# Side-chain recognition between a nanobody and a cyanovirin-N domain protein

The target is a cyanovirin-N domain-containing protein from Eurotiales.

Target sequence: MSFHTSCQDIHIVHEDGSTMLCCVARDRHGEFHHRKIRLDQHIGNTDGWFIWGGENFTDSASDVRLEMTEHGPKLVANLRTRDGGSRGLQGIMLSDKIANEDGRLRFLGA

Starting nanobody, numbered sequentially along the chain: QVQLVESGGGLVQAEGSLRLSCLVSGDTFSYALLGWYRQAPGKQREFVARIFGSGITHYADSVRGRFTISKDNSKKTLYLQMGSLQPEDTAVYYCRLSYFDTYWGQGTQVTVSS

Co-folded model of the target and the binder:
């Protein structure tokens, strides 16, 4: 279920106003494929917190990056709160809802 | 437009060495997943070695310790140093580049005589 153990070169890029998660994902035959998934289709900002099942977190984020942890890649950013403030750097563990399914990245649902 | 041209194949005696090269055109060489595959007569093409954009390498169990994959980004050239060659290494060797699309070279023959 954790895609970081079956994927190489995990990173993010900014593309078309969105944050893309990119990697080289292993399929069931042991072959590797370049894949990307648009995180803004699945992650949002609710009052300064990351939320799965939301959208467009990038529109209200700054300092967006990945931190590689022992439990997989953690997306981190500063997120604007409802009143315009900040809660400091926030994080969300991508392997909680993103998986490598036979060499393709999948959102597992909120 | 990505083109891959292999070279360095030939006839070699058992326990010998060869170095294969794959010259790659295009701008994706340094980022791409690069690899060597081989196909012996009557067999399916099989994985030999790969090198990721990061430089991490993987090898098939049958060649681990005997073959070394490497690359030179400035020359856009992928290499396979093959040592301790055995007759079962006889095959056409293909280089492969993958960066969202996949491209194959034409192949170079390696023949290991006993």
């Amino acid at each position: 279920m954790s895609f970081h153990t079956s994927c190489q070169d995990i990173h993010i890029v900014h593309e078309d106003g969105s944050t893309m998660l990119c990697c080289v994902a292993r399929d069931r035959h042991g072959e590797f494929h370049h894949r990307k998934i648009r995180l803004d289709q699945h992650i949002g900002n609710t009052d300064g917190w990351f939320i799965w099942g939301g959208e467009n977190f990038t529109d209200s984020a700054s300092d967006v990056r990945l931190e590689m942890t022992e439990h997989g890649p953690k997306l981190v950013a500063n997120l604007r709160t409802r009143d315009g403030g900040s809660r400091g750097l926030q994080g969300i563990m991508l392997s909680d809802k993103i998986a490598n399914e036979d060499g393709r990245l999948r959102f597992l649902g909120a | 437009q990505v083109q891959l041209v292999e070279s360095g194949g030939g006839l070699v005696q058992a326990e010998g060495s060869l170095r294969l090269s794959c010259l790659v055109s295009g701008d994706t060489f340094s980022y791409a997943l690069l690899g060597w595959y081989r196909q012996a007569p009557g067999k399916q093409r099989e994985f030999v070695a790969r090198i990721f954009g990061s430089g991490i390498t993987h090898y098939a169990d049958s060649v681990r310790g005997r073959f070394t994959i490497s690359k030179d980004n400035s020359k856009k050239t992928l290499y396979l140093q093959m040592g301790s060659l055995q007759p079962e290494d006889t095959a056409v060797y293909y280089c492969r580049l993958s960066y969202f699309d996949t491209y194959w070279g034409q192949g170079t023959q390696v023949t290991v005589s006993s």

Every structure and binding change described here is a model's prediction, and none has been measured.

## 1. Ser98Glu

The first mutant replaces Ser98 in CDR3 of the starting nanobody, which has no reliable pose from which to read contacts. It scores above the start and becomes the working design. Glu98 packs against target His33 and His34 and hydrogen-bonds to the His34 backbone. Its longer reach probably gives the loop an anchor on this strand.

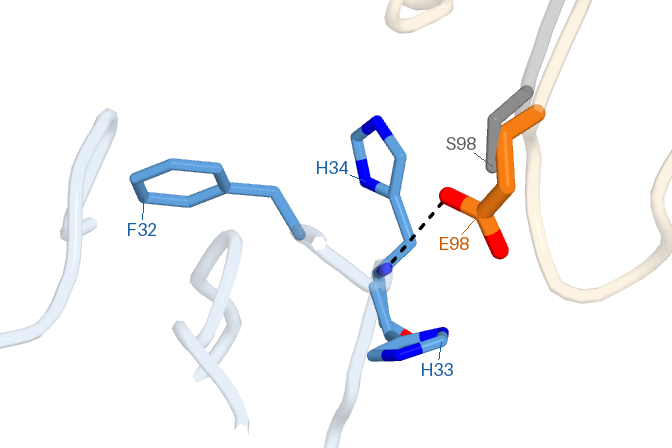
Ser98Glu beside target Phe32, His33 and His34, with the old side chain gray, the new one orange and target residues blue. Each close-up shows one of several predicted models, with close polar atoms joined by dashes; the text goes by what most predictions agree on, which may be fewer bonds.

## 2. Gly53Ile

Gly53 in CDR2 makes a backbone hydrogen bond to target Asp9. With isoleucine here, the mutant ranks worse, and its placement becomes uncertain. A branched side chain may crowd the target loop or restrict a backbone shape that glycine adopts easily.

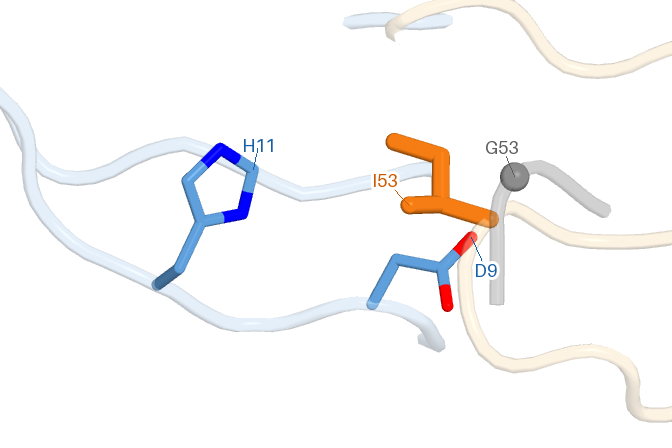
Gly53Ile with target Asp9 and His11.

## 3. Arg96His + Tyr99Ser

In CDR3, Arg96 forms a salt bridge with target Glu31, while Tyr99 packs against target His34. The double mutant comes out far behind in the prediction and has no dependable pose. It gives up both a long cation and an aromatic ring, so their shares of the loss cannot be separated here.

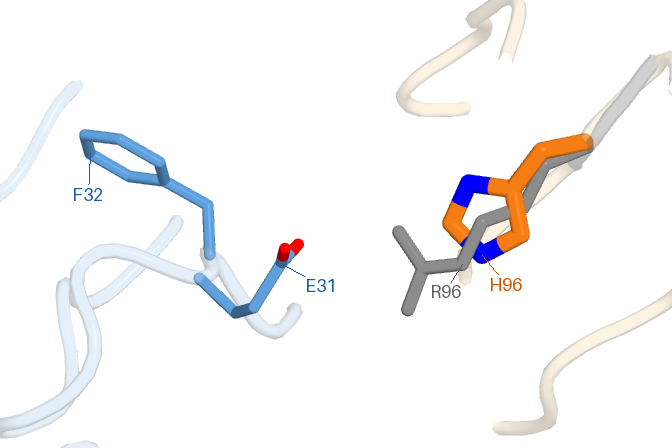
Arg96His laid onto the earlier design's pose, with target Glu31 and Phe32.

## 4. Arg96Ile

This replacement changes only Arg96, the salt-bridge partner of target Glu31. It is expected to hurt greatly, and the model cannot place the binder reliably. Isoleucine offers the carboxylate neither charge nor hydrogen bonds, which suggests that the ion pair matters.

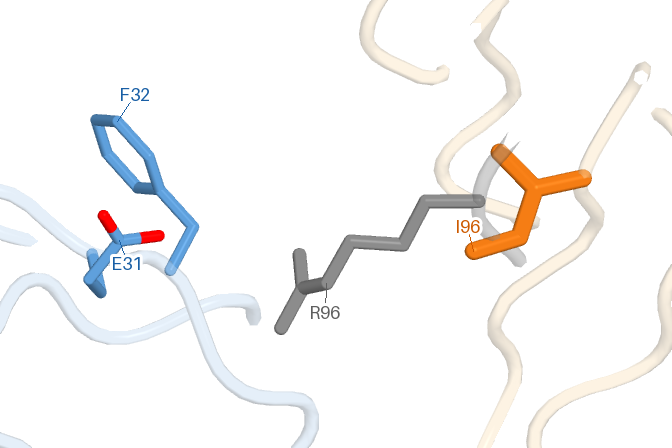
Arg96Ile with target Glu31 and Phe32.

## 5. Tyr31Ser

Tyr31 in CDR1 only grazes target His34. Serine ranks better and enters the working design. Ser31 makes a backbone hydrogen bond to His34, so removing a little-used ring may let the main chain settle closer.

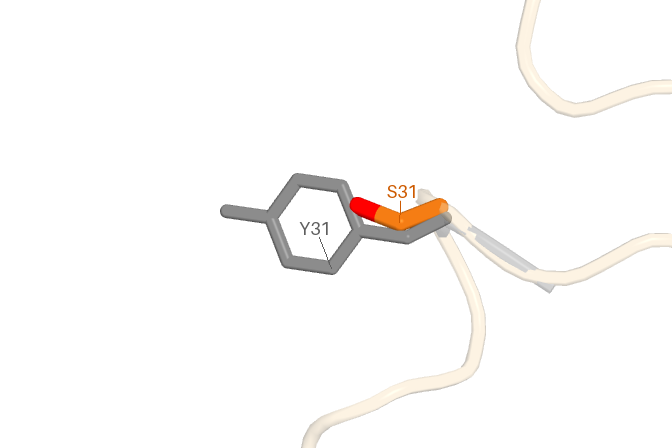
Tyr31Ser, with no target residue near enough to be drawn.

## 6. Arg96Thr

Arg96, still paired with target Glu31, is now exchanged for a small polar residue. The mutant scores below the working design. Thr96 keeps no stable contact with the target, and a short, neutral hydroxyl side chain seems a poor substitute for arginine's reach and charge.

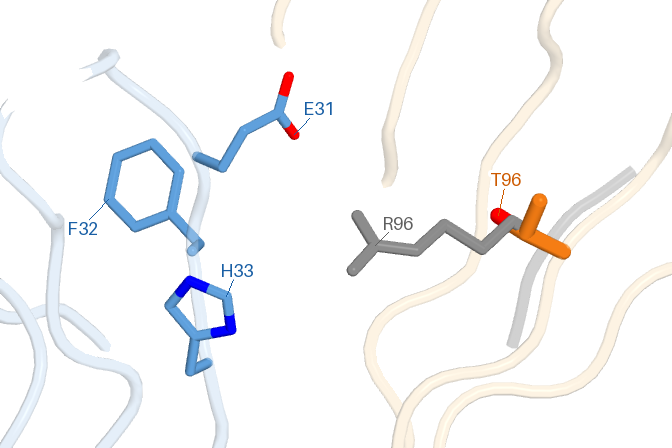
Arg96Thr with target Glu31, Phe32 and His33.

## 7. Leu33Phe

Leu33 in CDR1 rests against target Phe32. Phenylalanine puts the mutant far behind in the prediction, without a well-defined pose. Aromatic rings often pack well together, but this site probably lacks room for another.

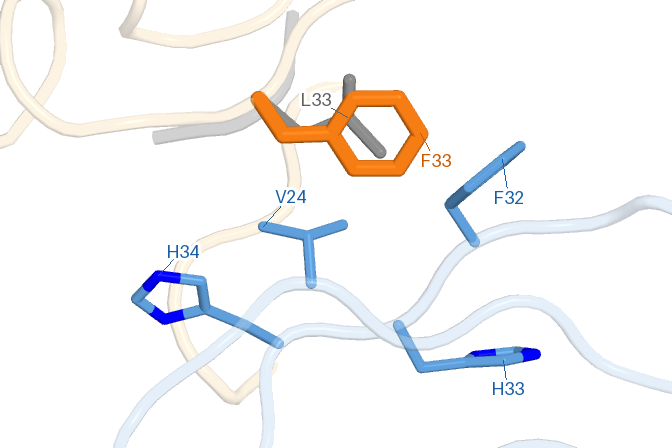
Leu33Phe with target Val24, Phe32, His33 and His34.

## 8. Ile56Tyr

Ile56 in CDR2 brushes target Gln8. The tyrosine mutant ranks about level with the working design and is not kept. Tyr56 packs against Gln8, and binder Glu98 gains two hydrogen bonds to target His34, one through its own backbone. These added contacts do not explain the unchanged standing.

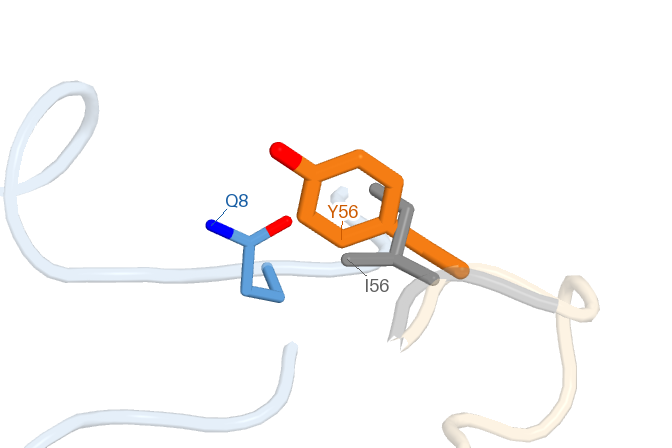
Ile56Tyr with target Gln8.

## 9. Tyr99Ser

Tyr99, which lies against target His34, is now replaced on its own. The mutant ranks far worse and loses its reliable pose. Serine retains a hydroxyl but no ring, suggesting that tyrosine's broad surface is what supports the contact with the imidazole.

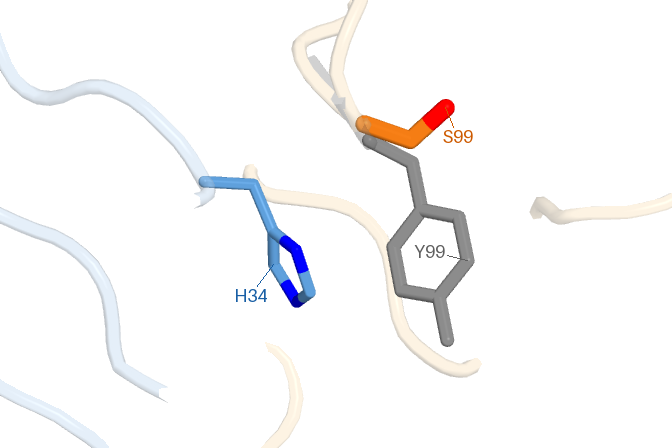
Tyr99Ser with target His34.

## 10. His58Pro

His58 in CDR2 packs against target Phe32. Proline is expected to hurt severely, and no trustworthy pose emerges. The replacement removes an aromatic contact and a backbone NH, so either lost packing or a distorted binder strand could be responsible.

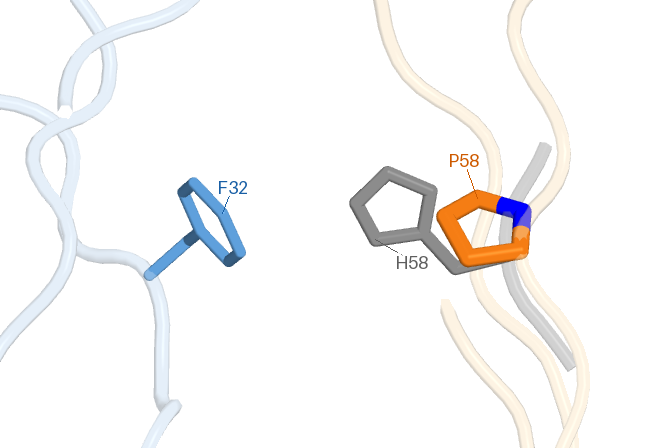
His58Pro with target Phe32.

## 11. Leu33Thr

Binder Leu33, in contact with target Phe32, is exchanged for a smaller, polar residue. This mutant comes out ahead in the prediction and becomes the working design. Thr33 only skims target Val24 and His34, while binder Glu98 gains the same two hydrogen bonds seen with Ile56Tyr. Since those brought no advantage there, relief of crowding is a plausible reason, consistent with the result for phenylalanine.

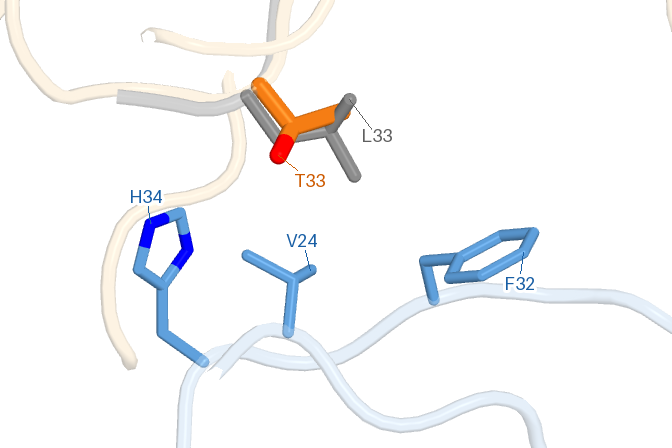
Leu33Thr with target Val24, Phe32 and His34.

## 12. Phe100Ala

Phe100 in CDR3 spreads across target His34, Arg35 and Lys36. Alanine scores far below it. The binder adopts a different pose, in which Ala100 has no lasting target contact. The ring probably holds the loop along this stretch, a span that a methyl group cannot cover.

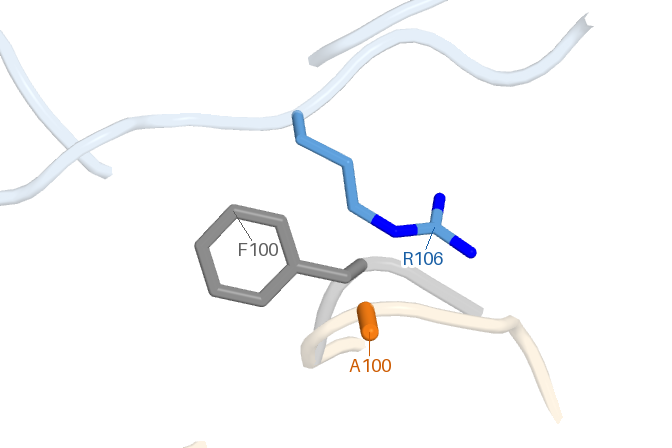
Phe100Ala with the old binder laid onto the new pose, showing target Arg106.

## 13. Ile56Thr + Phe100Tyr

Binder Ile56 lightly touches target Gln8, and binder Phe100 covers target His34, Arg35 and Lys36. Together the replacements are expected to help, and both pass into the working design. Thr56 still only grazes Gln8, while Tyr100 packs against His34 and Arg35. Added hydroxyls may suit these polar surroundings, but the contacts show no clear cause and neither replacement can be credited alone.

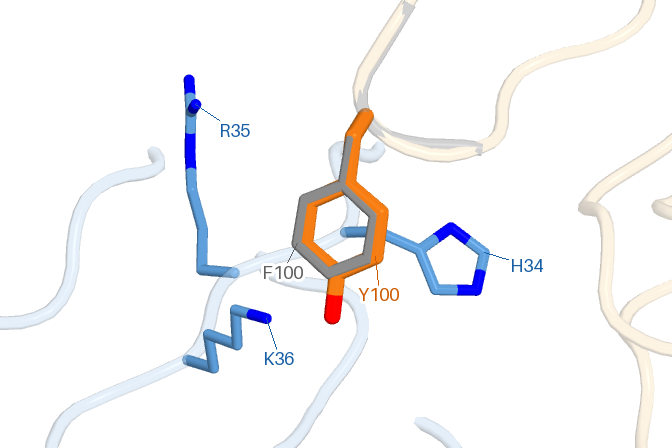
Phe100Tyr with target His34, Arg35 and Lys36.

## 14. Glu98Tyr

Binder Glu98 now packs against target His33 and His34 and hydrogen-bonds to both the backbone and side chain of His34. The tyrosine mutant ranks far worse. Tyr98 packs against target Phe32 instead and keeps only its own backbone bond to His34.

Binder Thr33 gains a hydrogen bond to His34, but binder Ser31 loses one, and framework Tyr37 stops packing against target Glu31. The ring apparently cannot stand in for the carboxylate and shifts neighboring contacts.

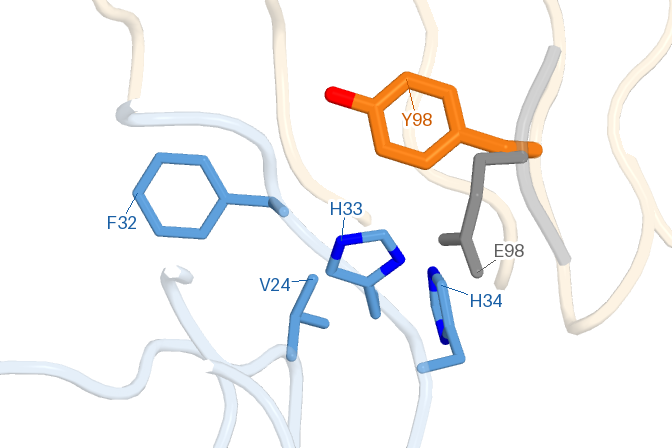
Glu98Tyr with target Val24, Phe32, His33 and His34.

## 15. Arg50Leu

Arg50 in CDR2 forms a second salt bridge to target Glu31 and packs against target Phe32. Leucine comes out behind in the prediction. It makes only slight contact with Phe32, and the packing of binder Tyr37 against Glu31 and of binder His58 against Phe32 also disappears. Arginine's charge and length seem to organize this whole patch.

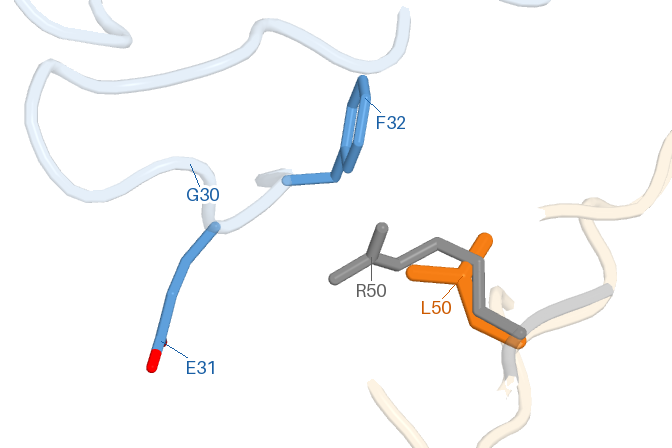
Arg50Leu with target Gly30, Glu31 and Phe32.

## 16. Ser31Tyr

Binder Ser31, whose backbone bonds to target His34, returns to the original tyrosine. The mutant scores far below the working design and cannot be placed with confidence. The direction agrees with Tyr31Ser, and the greater size may mean that the revised interface tolerates bulk here even less.

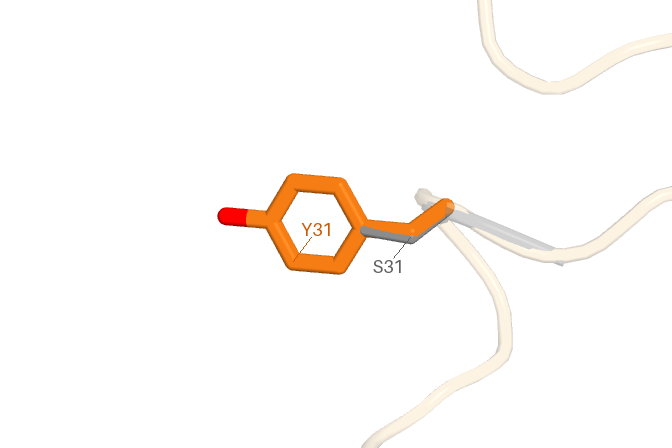
Ser31Tyr laid onto the earlier design's pose, with no target residue near enough to be drawn.

## 17. Tyr100Leu

Binder Tyr100 lies against target His34 and Arg35. Leucine is expected to hurt badly, leaving the pose unresolved. Taken with alanine, this suggests that hydrophobicity alone is insufficient and that a flat ring better suits the histidine and arginine.

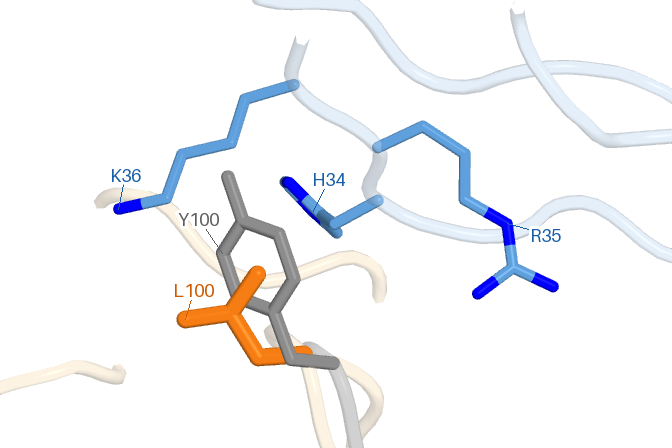
Tyr100Leu with target His34, Arg35 and Lys36.

## 18. Arg96Thr + Tyr100Pro

These replacements alter binder Arg96, paired with target Glu31, and binder Tyr100, packed against target His34 and Arg35. The mutant ranks worse. It takes a different pose, with neither new residue in steady contact, plausibly because two anchors are gone. The contacts do not explain why the drop is milder than for Tyr100Leu alone.

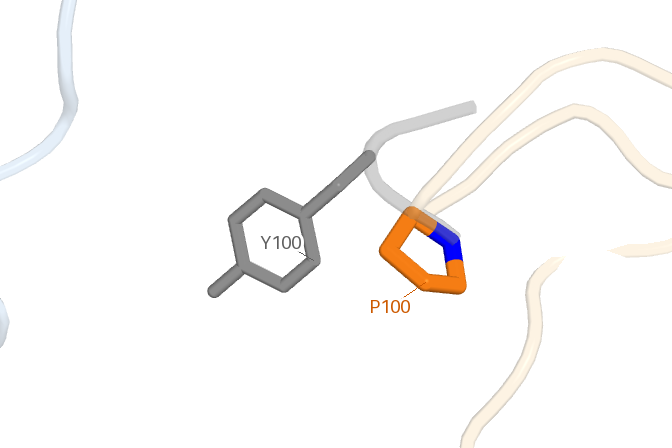
Tyr100Pro with the old binder laid onto the new pose and no target residue near enough to be drawn.

## 19. Glu98Asp

Binder Glu98, with its packing against target His33 and His34 and its hydrogen bonds to His34, is shortened by one methylene. Aspartate scores below glutamate and retains only its own backbone bond to His34.

Binder Thr33 gains two hydrogen bonds to His34, but binder Ser31 loses its bond and binder Tyr37 its packing against target Glu31. Because the charge is unchanged, reach is the likely difference.

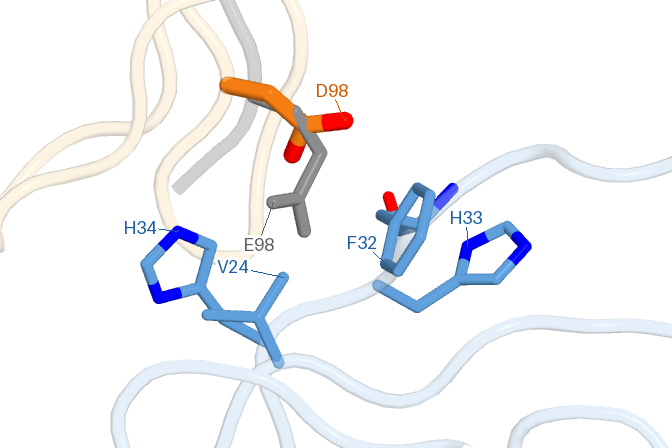
Glu98Asp with target Val24, Phe32, His33 and His34.

## What this target asks of a binder

The best design is mutant 13, which carries Tyr31Ser + Leu33Thr + Ile56Thr + Ser98Glu + Phe100Tyr. It ranks far better than the start and has a confidently predicted interface.

Final sequence: QVQLVESGGGLVQAEGSLRLSCLVSGDTFSSATLGWYRQAPGKQREFVARIFGSGTTHYADSVRGRFTISKDNSKKTLYLQMGSLQPEDTAVYYCRLEYYDTYWGQGTQVTVSS

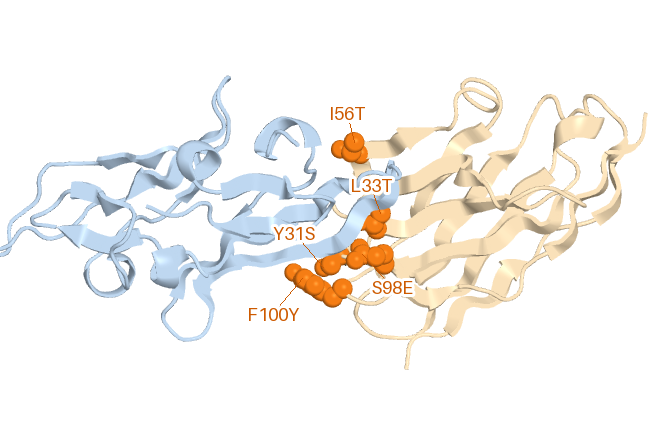
The final complex, with the target pale blue, the binder pale orange and side chains that differ from the start as orange spheres.

The predictions favor a binder that follows the target strand from Glu31 to Arg35. Target Glu31 calls for long cations, supplied by binder Arg50 and Arg96, with a further hydrogen bond from framework Tyr37. Target Phe32 is covered by binder Arg50, Phe52 and His58. Around target His34, the preferred arrangement is glutamate at binder position 98, long enough to hydrogen-bond, and aromatic rings at 99 and 100, the latter also reaching target Arg35.

Small side chains are favored at binder positions 31, 33 and 53. Binder Gly53 and Ser54 hydrogen-bond to target Asp9, and binder Phe52 also rests against target Gln8 and Val24, although positions 52, 54 and 37 are untested. Position 56 appears tolerant.

The predictions argue against adding bulk at the small positions, removing either arginine, shortening or enlarging Glu98, stripping the rings from 99 or 100, and placing proline at 58.